# Designing a minibinder for UPF0102 protein A2297_09190

The target is the bacterial UPF0102 protein A2297_09190.

Target sequence: MVYYKKEVGKQGEDEAARYLRENGYEITDRNFRTRFGEIDIVALENKDIVFVEVKKRNNSSFGTAQAAVDFRKQGKLVKMAFQYIKSKNCGGANFRFDVLAISNGNIELIKNAFSARRGSYY

Starting binder sequence: SKEEEAQRIIEEAIEYLRRFQKVINNIFKFDGKGGDGEEITKELEEEFDRFFDEAFEELDELEEE

The predicted pose of the binder on its target:
């Protein structure tokens, strides 16, 4: 059985976008291409720029055992965010990174997903 | 410990992006055109790329060991 990370699919991304809009996000871009890859969703929440990674979940805390792989993917998304901010001249807004995990019928939105210590504000 | 180091590298990259964003904000807010700002942005982009390449090498080394 082939498992590959790609297919959240168009339906999954559409579902993610709908969920985000219902939760106060305004979608500004989807599948924004950079030379380092694609940003799944870019949105605004209370004037914050939010870069959202949409993931299909395999019904486990899958990322815990693959922290090093997750960190490399996190770094790649940070690099893509740099390209987005430069491209859109949106230097005046705060930004953050969210993860939206989808598993059959369930959505989990993880705000500030790249922050190591939750509760720490800066 | 290696996971803590990887997390620290990511936090440093995000902090660098925040510094970049502040510089861009000041430049475009000042004139809105980005004359000299384009040159400064290019220099910061190159510095960010070097930092990020080094950070990726460190992350790869953590996986190899």
């Amino acid at each position: 059985m082939v498992y590959y990370k790609k297919e959240v699919g168009k339906q999954g991304e559409d579902e993610a976008a709908r969920y985000l809009r219902e939760n106060g996000y305004e979608i500004t871009d989807r599948n924004f291409r950079t030379r380092f890859g694609e940003i799944d969703i870019v949105a605004l929440e209370n004037k914050d720029i939010v870069f959202v990674e949409v993931k299909k979940r395999n019904n486990s805390s899958f990322g815990t055992a693959q922290a090093a792989v997750d960190f490399r993917k996190q770094g790649k998304l940070v690099k893509m965010a740099f390209q987005y901010i430069k491209s859109k001249n949106c230097g005046g807004a705060n930004f953050r990174f969210d993860v939206l995990a989808i598993s059959n019928g369930n959505i989990e939105l993880i705000k500030n997903a790249f922050s190591a210590r939750r509760g720490s504000y800066y | 410990s290696k996971e803590e180091e990887a997390q620290r590298i990511i936090e440093e990259a995000i902090e660098y992006l925040r510094r970049f964003q502040k510089v861009i904000n000041n430049i475009f807010k000042f004139d809105g055109k980005g004359g000299d700002g384009e040159e400064i942005t290019k220099e910061l982009e190159e510095e960010f790329d070097r930092f990020f390449d080094e950070a990726f090498e460190e992350l790869d080394e953590l996986e190899e060991e």

All structures and outcomes here come from computation rather than experiment.

## Binder helix 2 and target Phe82

Q: Does the binder lose affinity with Phe48→Ile?

A: No, it is predicted to gain a great deal. Both side chains rest against target Phe82, but with isoleucine, binder Leu17 also reaches target Phe97, and binder Phe20 reaches target Ile85 and Lys86. The smaller residue may let the helices settle closer. This design becomes the parent sequence, the best so far, on which further substitutions are made.

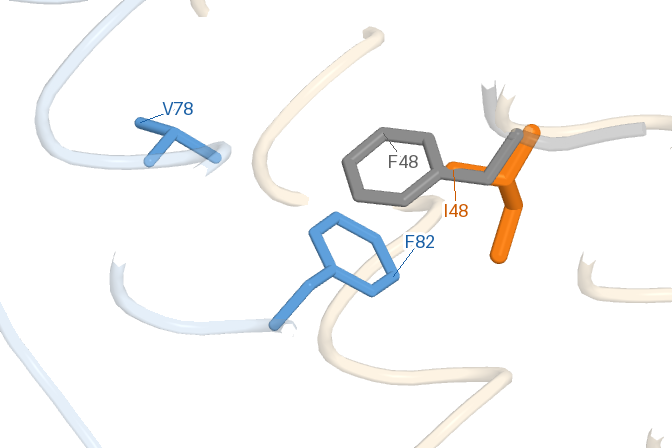
Phe48→Ile beside target Val78 and Phe82, with the old side chain gray, the new one orange and target residues blue. The close-ups each come from a single predicted structure, whose polar contacts are dashed; some don't hold up in repeat predictions, and the text doesn't count them.

Q: How does Asp49→Glu stack up against the parent sequence?

A: Behind it in predicted binding. Asp49 has no stable partner, whereas the longer glutamate forms salt bridges with target Arg35 and Lys86 and touches Phe82. However, binder Glu45 loses its own bridge to Lys86, and Leu17 leaves target Phe97, so the gains may be merely a trade.

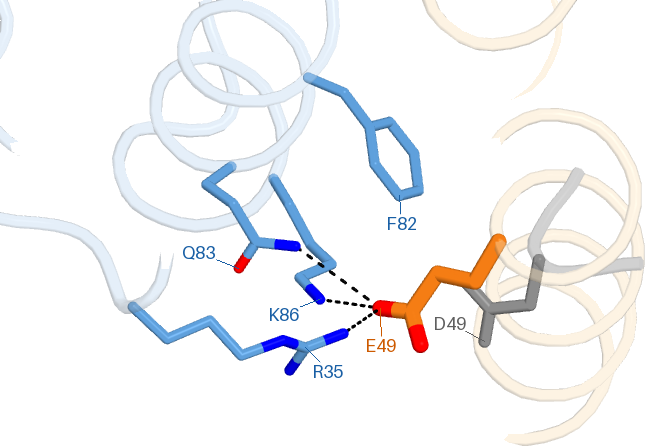
Asp49→Glu with target Arg35, Phe82, Gln83 and Lys86.

## The face of binder helix 1

Q: Is Leu17→Met worth pursuing for binding?

A: Not on this parent sequence, where it is predicted to bind worse. Methionine keeps leucine's contacts with target Ala81, Phe82, Ile85, Phe95 and Phe97 and adds Phe51. Binder Phe20, though, lets go of target Ile85 and Lys86, which may offset the extra reach.

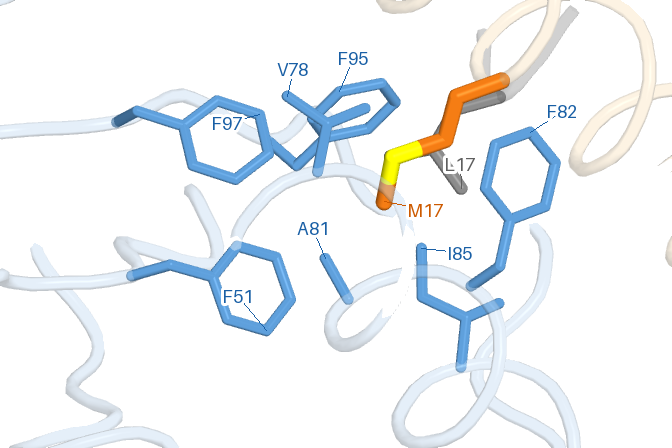
Leu17→Met among target Phe51, Ala81, Phe82, Ile85, Phe95 and Phe97.

Q: Does Ala13→Phe cost affinity?

A: Yes, the predicted loss is large, and no reliable complex emerges. Ala13 lies against target Val78, where there is probably no room for an aromatic ring.

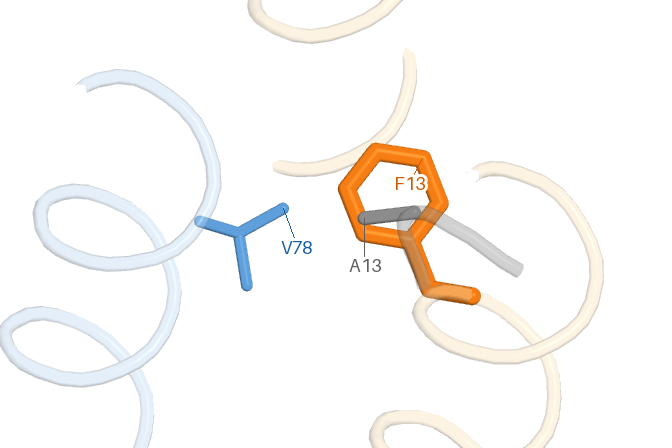
Ala13→Phe next to target Val78.

Q: How does a design with Glu11→Val and Asp60→Glu compare with the parent sequence?

A: Far behind in predicted binding, with no dependable placement on the target. Glu11 only grazes target Ser115, while Asp60, on helix 2, forms a salt bridge with target Arg72. Valine removes a charge and glutamate lengthens a side chain, but their effects cannot be separated.

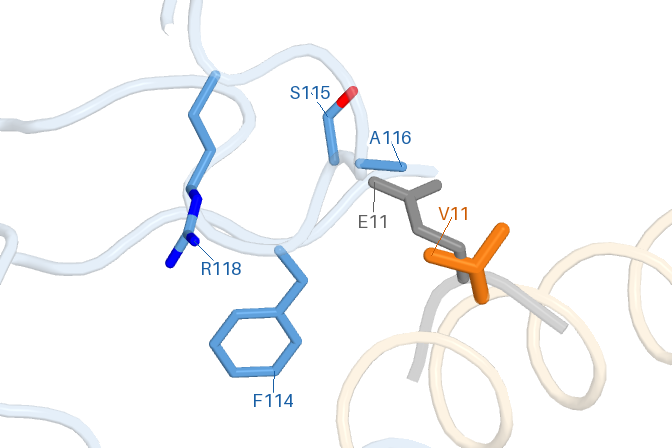
Glu11→Val near target Phe114, Ser115, Ala116 and Arg118.

## Both helices and the rim of the interface

Q: Is the combination of Phe28→Arg, Asp49→Glu and Glu63→Leu worth pursuing?

A: Yes, it is predicted to bind better and becomes the parent sequence. Arg28, like the phenylalanine, only brushes target Asn89. Glu49 again pairs with target Arg35 and Lys86. Leu63 lies against target Phe71 and Arg72, where glutamate had no lasting contact. Since Asp49→Glu alone fared worse, the gain probably needs at least one of the other substitutions, and leucine's new nonpolar contact is a plausible contributor.

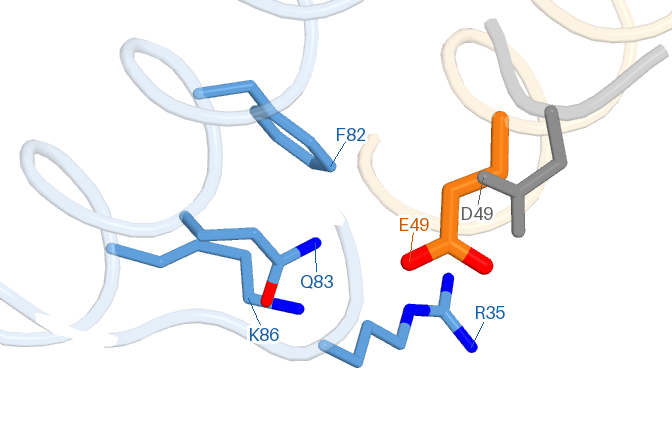
Asp49→Glu with target Arg35, Phe82, Gln83 and Lys86.

Q: Does the binder lose affinity with Ile10→Thr and Phe56→Ser?

A: Yes, a large loss is predicted, and the bound arrangement becomes uncertain. Ile10 sits against target Gln74, and Phe56 covers target Gly75, Val78 and Lys79. Small polar replacements probably leave this stretch of target helix poorly covered, though either could be responsible.

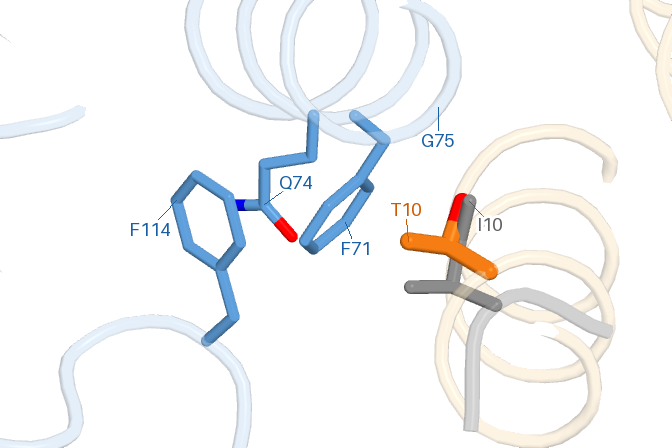
Ile10→Thr near target Phe71, Gln74, Gly75 and Phe114.

Q: Where do Ala6→Ile, Glu11→Gln and Phe56→Lys together leave the design?

A: Far behind the parent sequence in predicted binding, without a trustworthy complex. Ala6 touches target Phe71, and Glu11 in this parent sequence hydrogen-bonds to the backbone of target Ala116. Isoleucine could crowd Phe71, and Lys56 would put a positive charge near target Lys79, but no single cause is isolated.

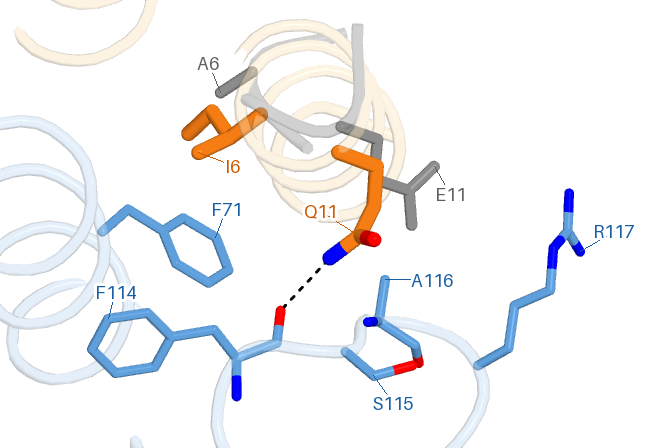
Glu11→Gln and Ala6→Ile with target Phe71, Phe114, Ser115, Ala116 and Arg117.

Q: Is Leu17→Val with Lys22→Asn worth pursuing?

A: No, it is expected to bind worse. Valine keeps target Phe82 and Phe95 but no longer reaches Ala81 or Ile85. Position 22 has no regular target partner in either form, so an underfilled hydrophobic patch is the likelier explanation.

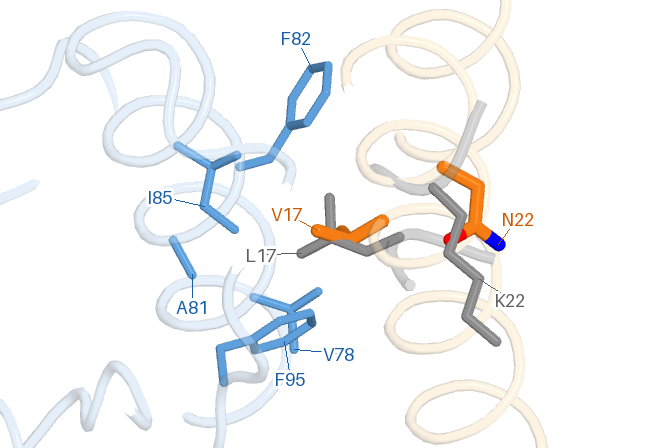
Leu17→Val and Lys22→Asn with target Val78, Ala81, Phe82, Ile85 and Phe95.

Q: Do Gln21→Ala and Asp60→Leu cost affinity?

A: Yes, a great deal in the prediction. Gln21 hydrogen-bonds to the backbone of target Gly91 and Ala93, whereas alanine merely touches Ile85. Leu60 still meets target Arg72 but cannot form aspartate's salt bridge. Each substitution removes a polar anchor, and either or both may matter.

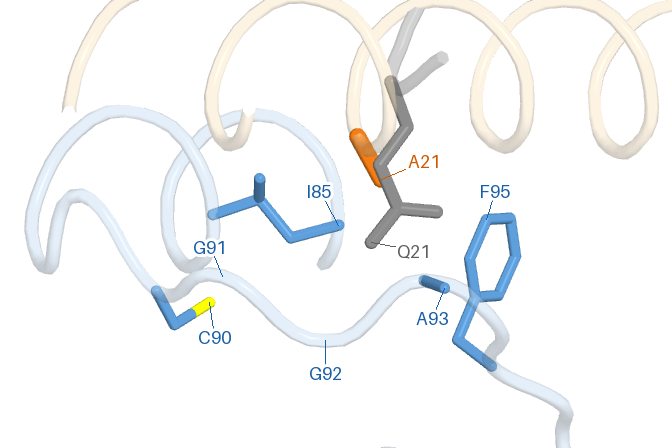
Gln21→Ala beside target Ile85, Gly91, Ala93 and Phe95.

Q: How does a design with Glu11→Gln, Arg28→Met and Glu64→Asp stack up against the parent sequence?

A: Behind it in modelled binding. Gln11 gives up the hydrogen bond to target Ala116, and Met28, like arginine, only skims target Asn89. Asp64 forms a salt bridge with target Arg72, which Glu64 hardly touched, yet the design as a whole still slips.

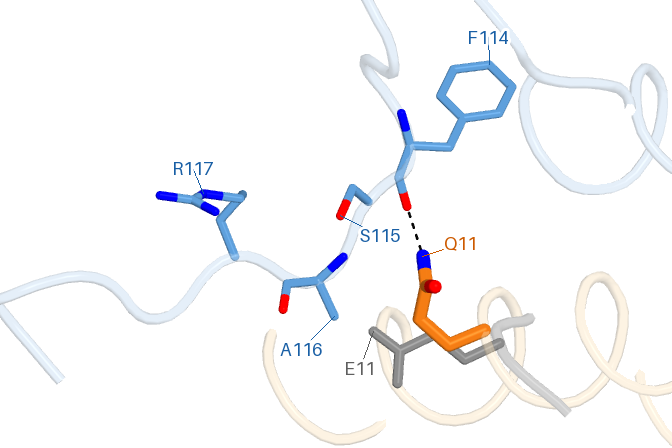
Glu11→Gln near target Phe114, Ser115, Ala116 and Arg117.

Q: Is Glu3→Asp with Arg28→Ala worth pursuing?

A: No, predicted binding is worse. Either acid at position 3 rests on target Phe71, and Ala28 loses only a glancing touch with target Asn89. These contacts do little to explain the decline.

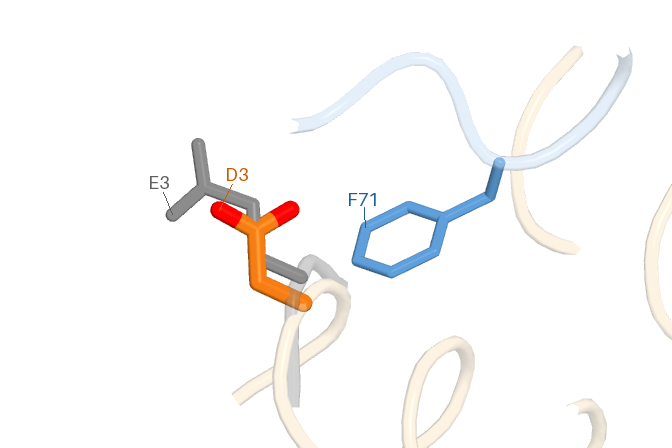
Glu3→Asp beside target Phe71.

## The target helix around Phe71 and Gly75

Q: Does Phe56→Leu lose affinity?

A: No, predicted affinity is about the same, and the parent sequence stays. Leucine keeps target Gly75 and trades Val78 and Lys79 for Lys76. A sizeable hydrophobic side chain seems sufficient here, with no need for a ring.

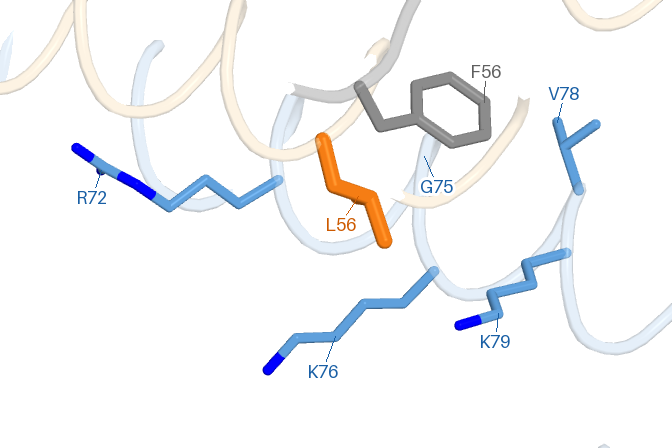
Phe56→Leu with target Gly75, Lys76, Val78 and Lys79.

Q: How does Glu3→Asp alone compare with the parent sequence?

A: Roughly level in predicted binding, so it is not carried forward. The shorter acid keeps the contact with target Phe71. This points to Arg28→Ala as the liability in the earlier pair, despite arginine's faint contact.

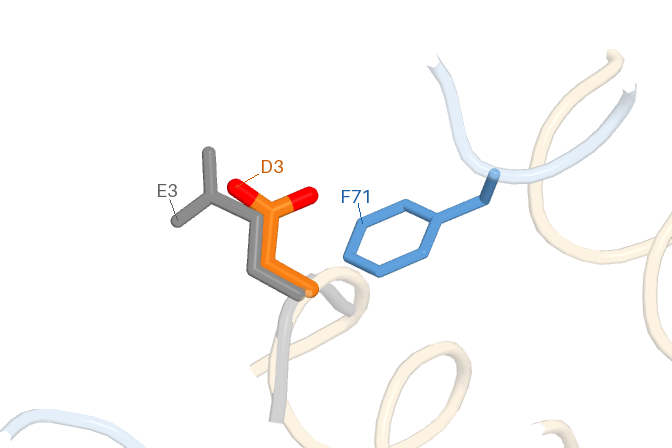
Glu3→Asp against target Phe71.

## The target loop at Gly92 and the neighbouring helix

Q: Is Leu17→Met with Asn25→Arg worth pursuing?

A: Yes, it is predicted to bind better and becomes the parent sequence. Met17 keeps target Ala81, Phe82 and Phe95 but leaves Ile85. Asn25 simply lay against target Gly91 and Gly92, whereas Arg25 hydrogen-bonds to the Gly92 backbone and to Asn94. Binder Gln21 and Ile24 also gain contacts with this loop. Arginine is the likelier source of the gain, but methionine was tried alone only on an earlier parent sequence, so credit remains uncertain.

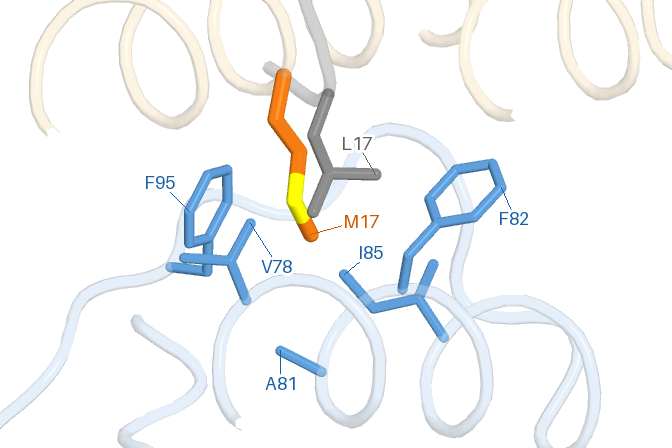
Leu17→Met among target Val78, Ala81, Phe82, Ile85 and Phe95.

Q: Does the binder lose affinity with Ile10→Glu, Ile48→Leu and Phe56→Gln?

A: Yes, the predicted loss is large, and no convincing complex forms. Ile10 rests on target Gln74, Ile48 on Phe82, and Phe56 on Gly75, Val78 and Lys79. Polar residues at 10 and 56 again accompany a collapse, plausibly through lost hydrophobic cover, though Leu48 may contribute.

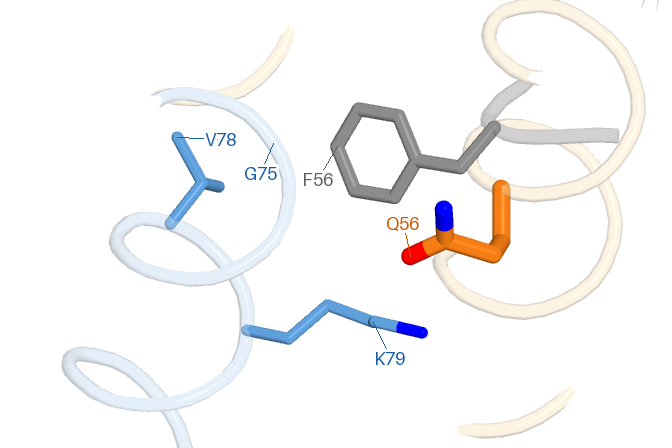
Phe56→Gln, with the variant laid onto the earlier design's pose, beside target Gly75, Val78 and Lys79.

## The whole interface

The best design carries Leu17→Met, Asn25→Arg, Phe28→Arg, Phe48→Ile, Asp49→Glu and Glu63→Leu, and is predicted to bind far better than the starting binder.

Final binder sequence: SKEEEAQRIIEEAIEYMRRFQKVIRNIRKFDGKGGDGEEITKELEEEIERFFDEAFEELDELLEE

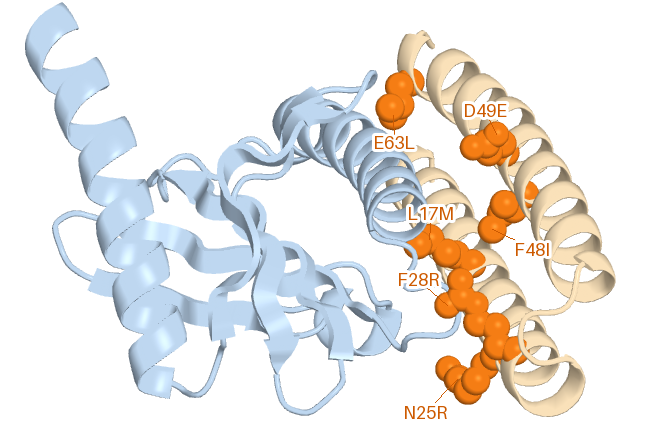
The final complex, with the target pale blue, the binder pale orange and side chains that differ from the start as orange spheres.

The predictions favor a hydrophobic centre, with binder Ile14, Met17, Phe20, Ile48 and Phe52 together covering target Val78, Phe82, Phe95 and Phe97. Size matters: position 48 prefers isoleucine to phenylalanine, position 13 alanine to phenylalanine, and position 17 appears to need the reach of leucine or methionine. Position 56 accepts phenylalanine or leucine, and Ile10 is best kept nonpolar.

Around that centre, they favor long polar side chains at binder positions 21, 25 and 28 for hydrogen bonds to the target loop from Asn89 to Asn94, and Glu11 for the backbone of target Ala116. Binder Asp60 supplies an acid for target Arg72, with Leu63 adding nonpolar contact nearby.

The predictions argue against bulk at 13, alanine at 28 and, on evidence from combined substitutions only, polar residues at 10 and 56 or removal of the anchors at 21 and 60. They also caution against counting on a new salt bridge, since Glu49 pairs with target Lys86 but is favored only in combination.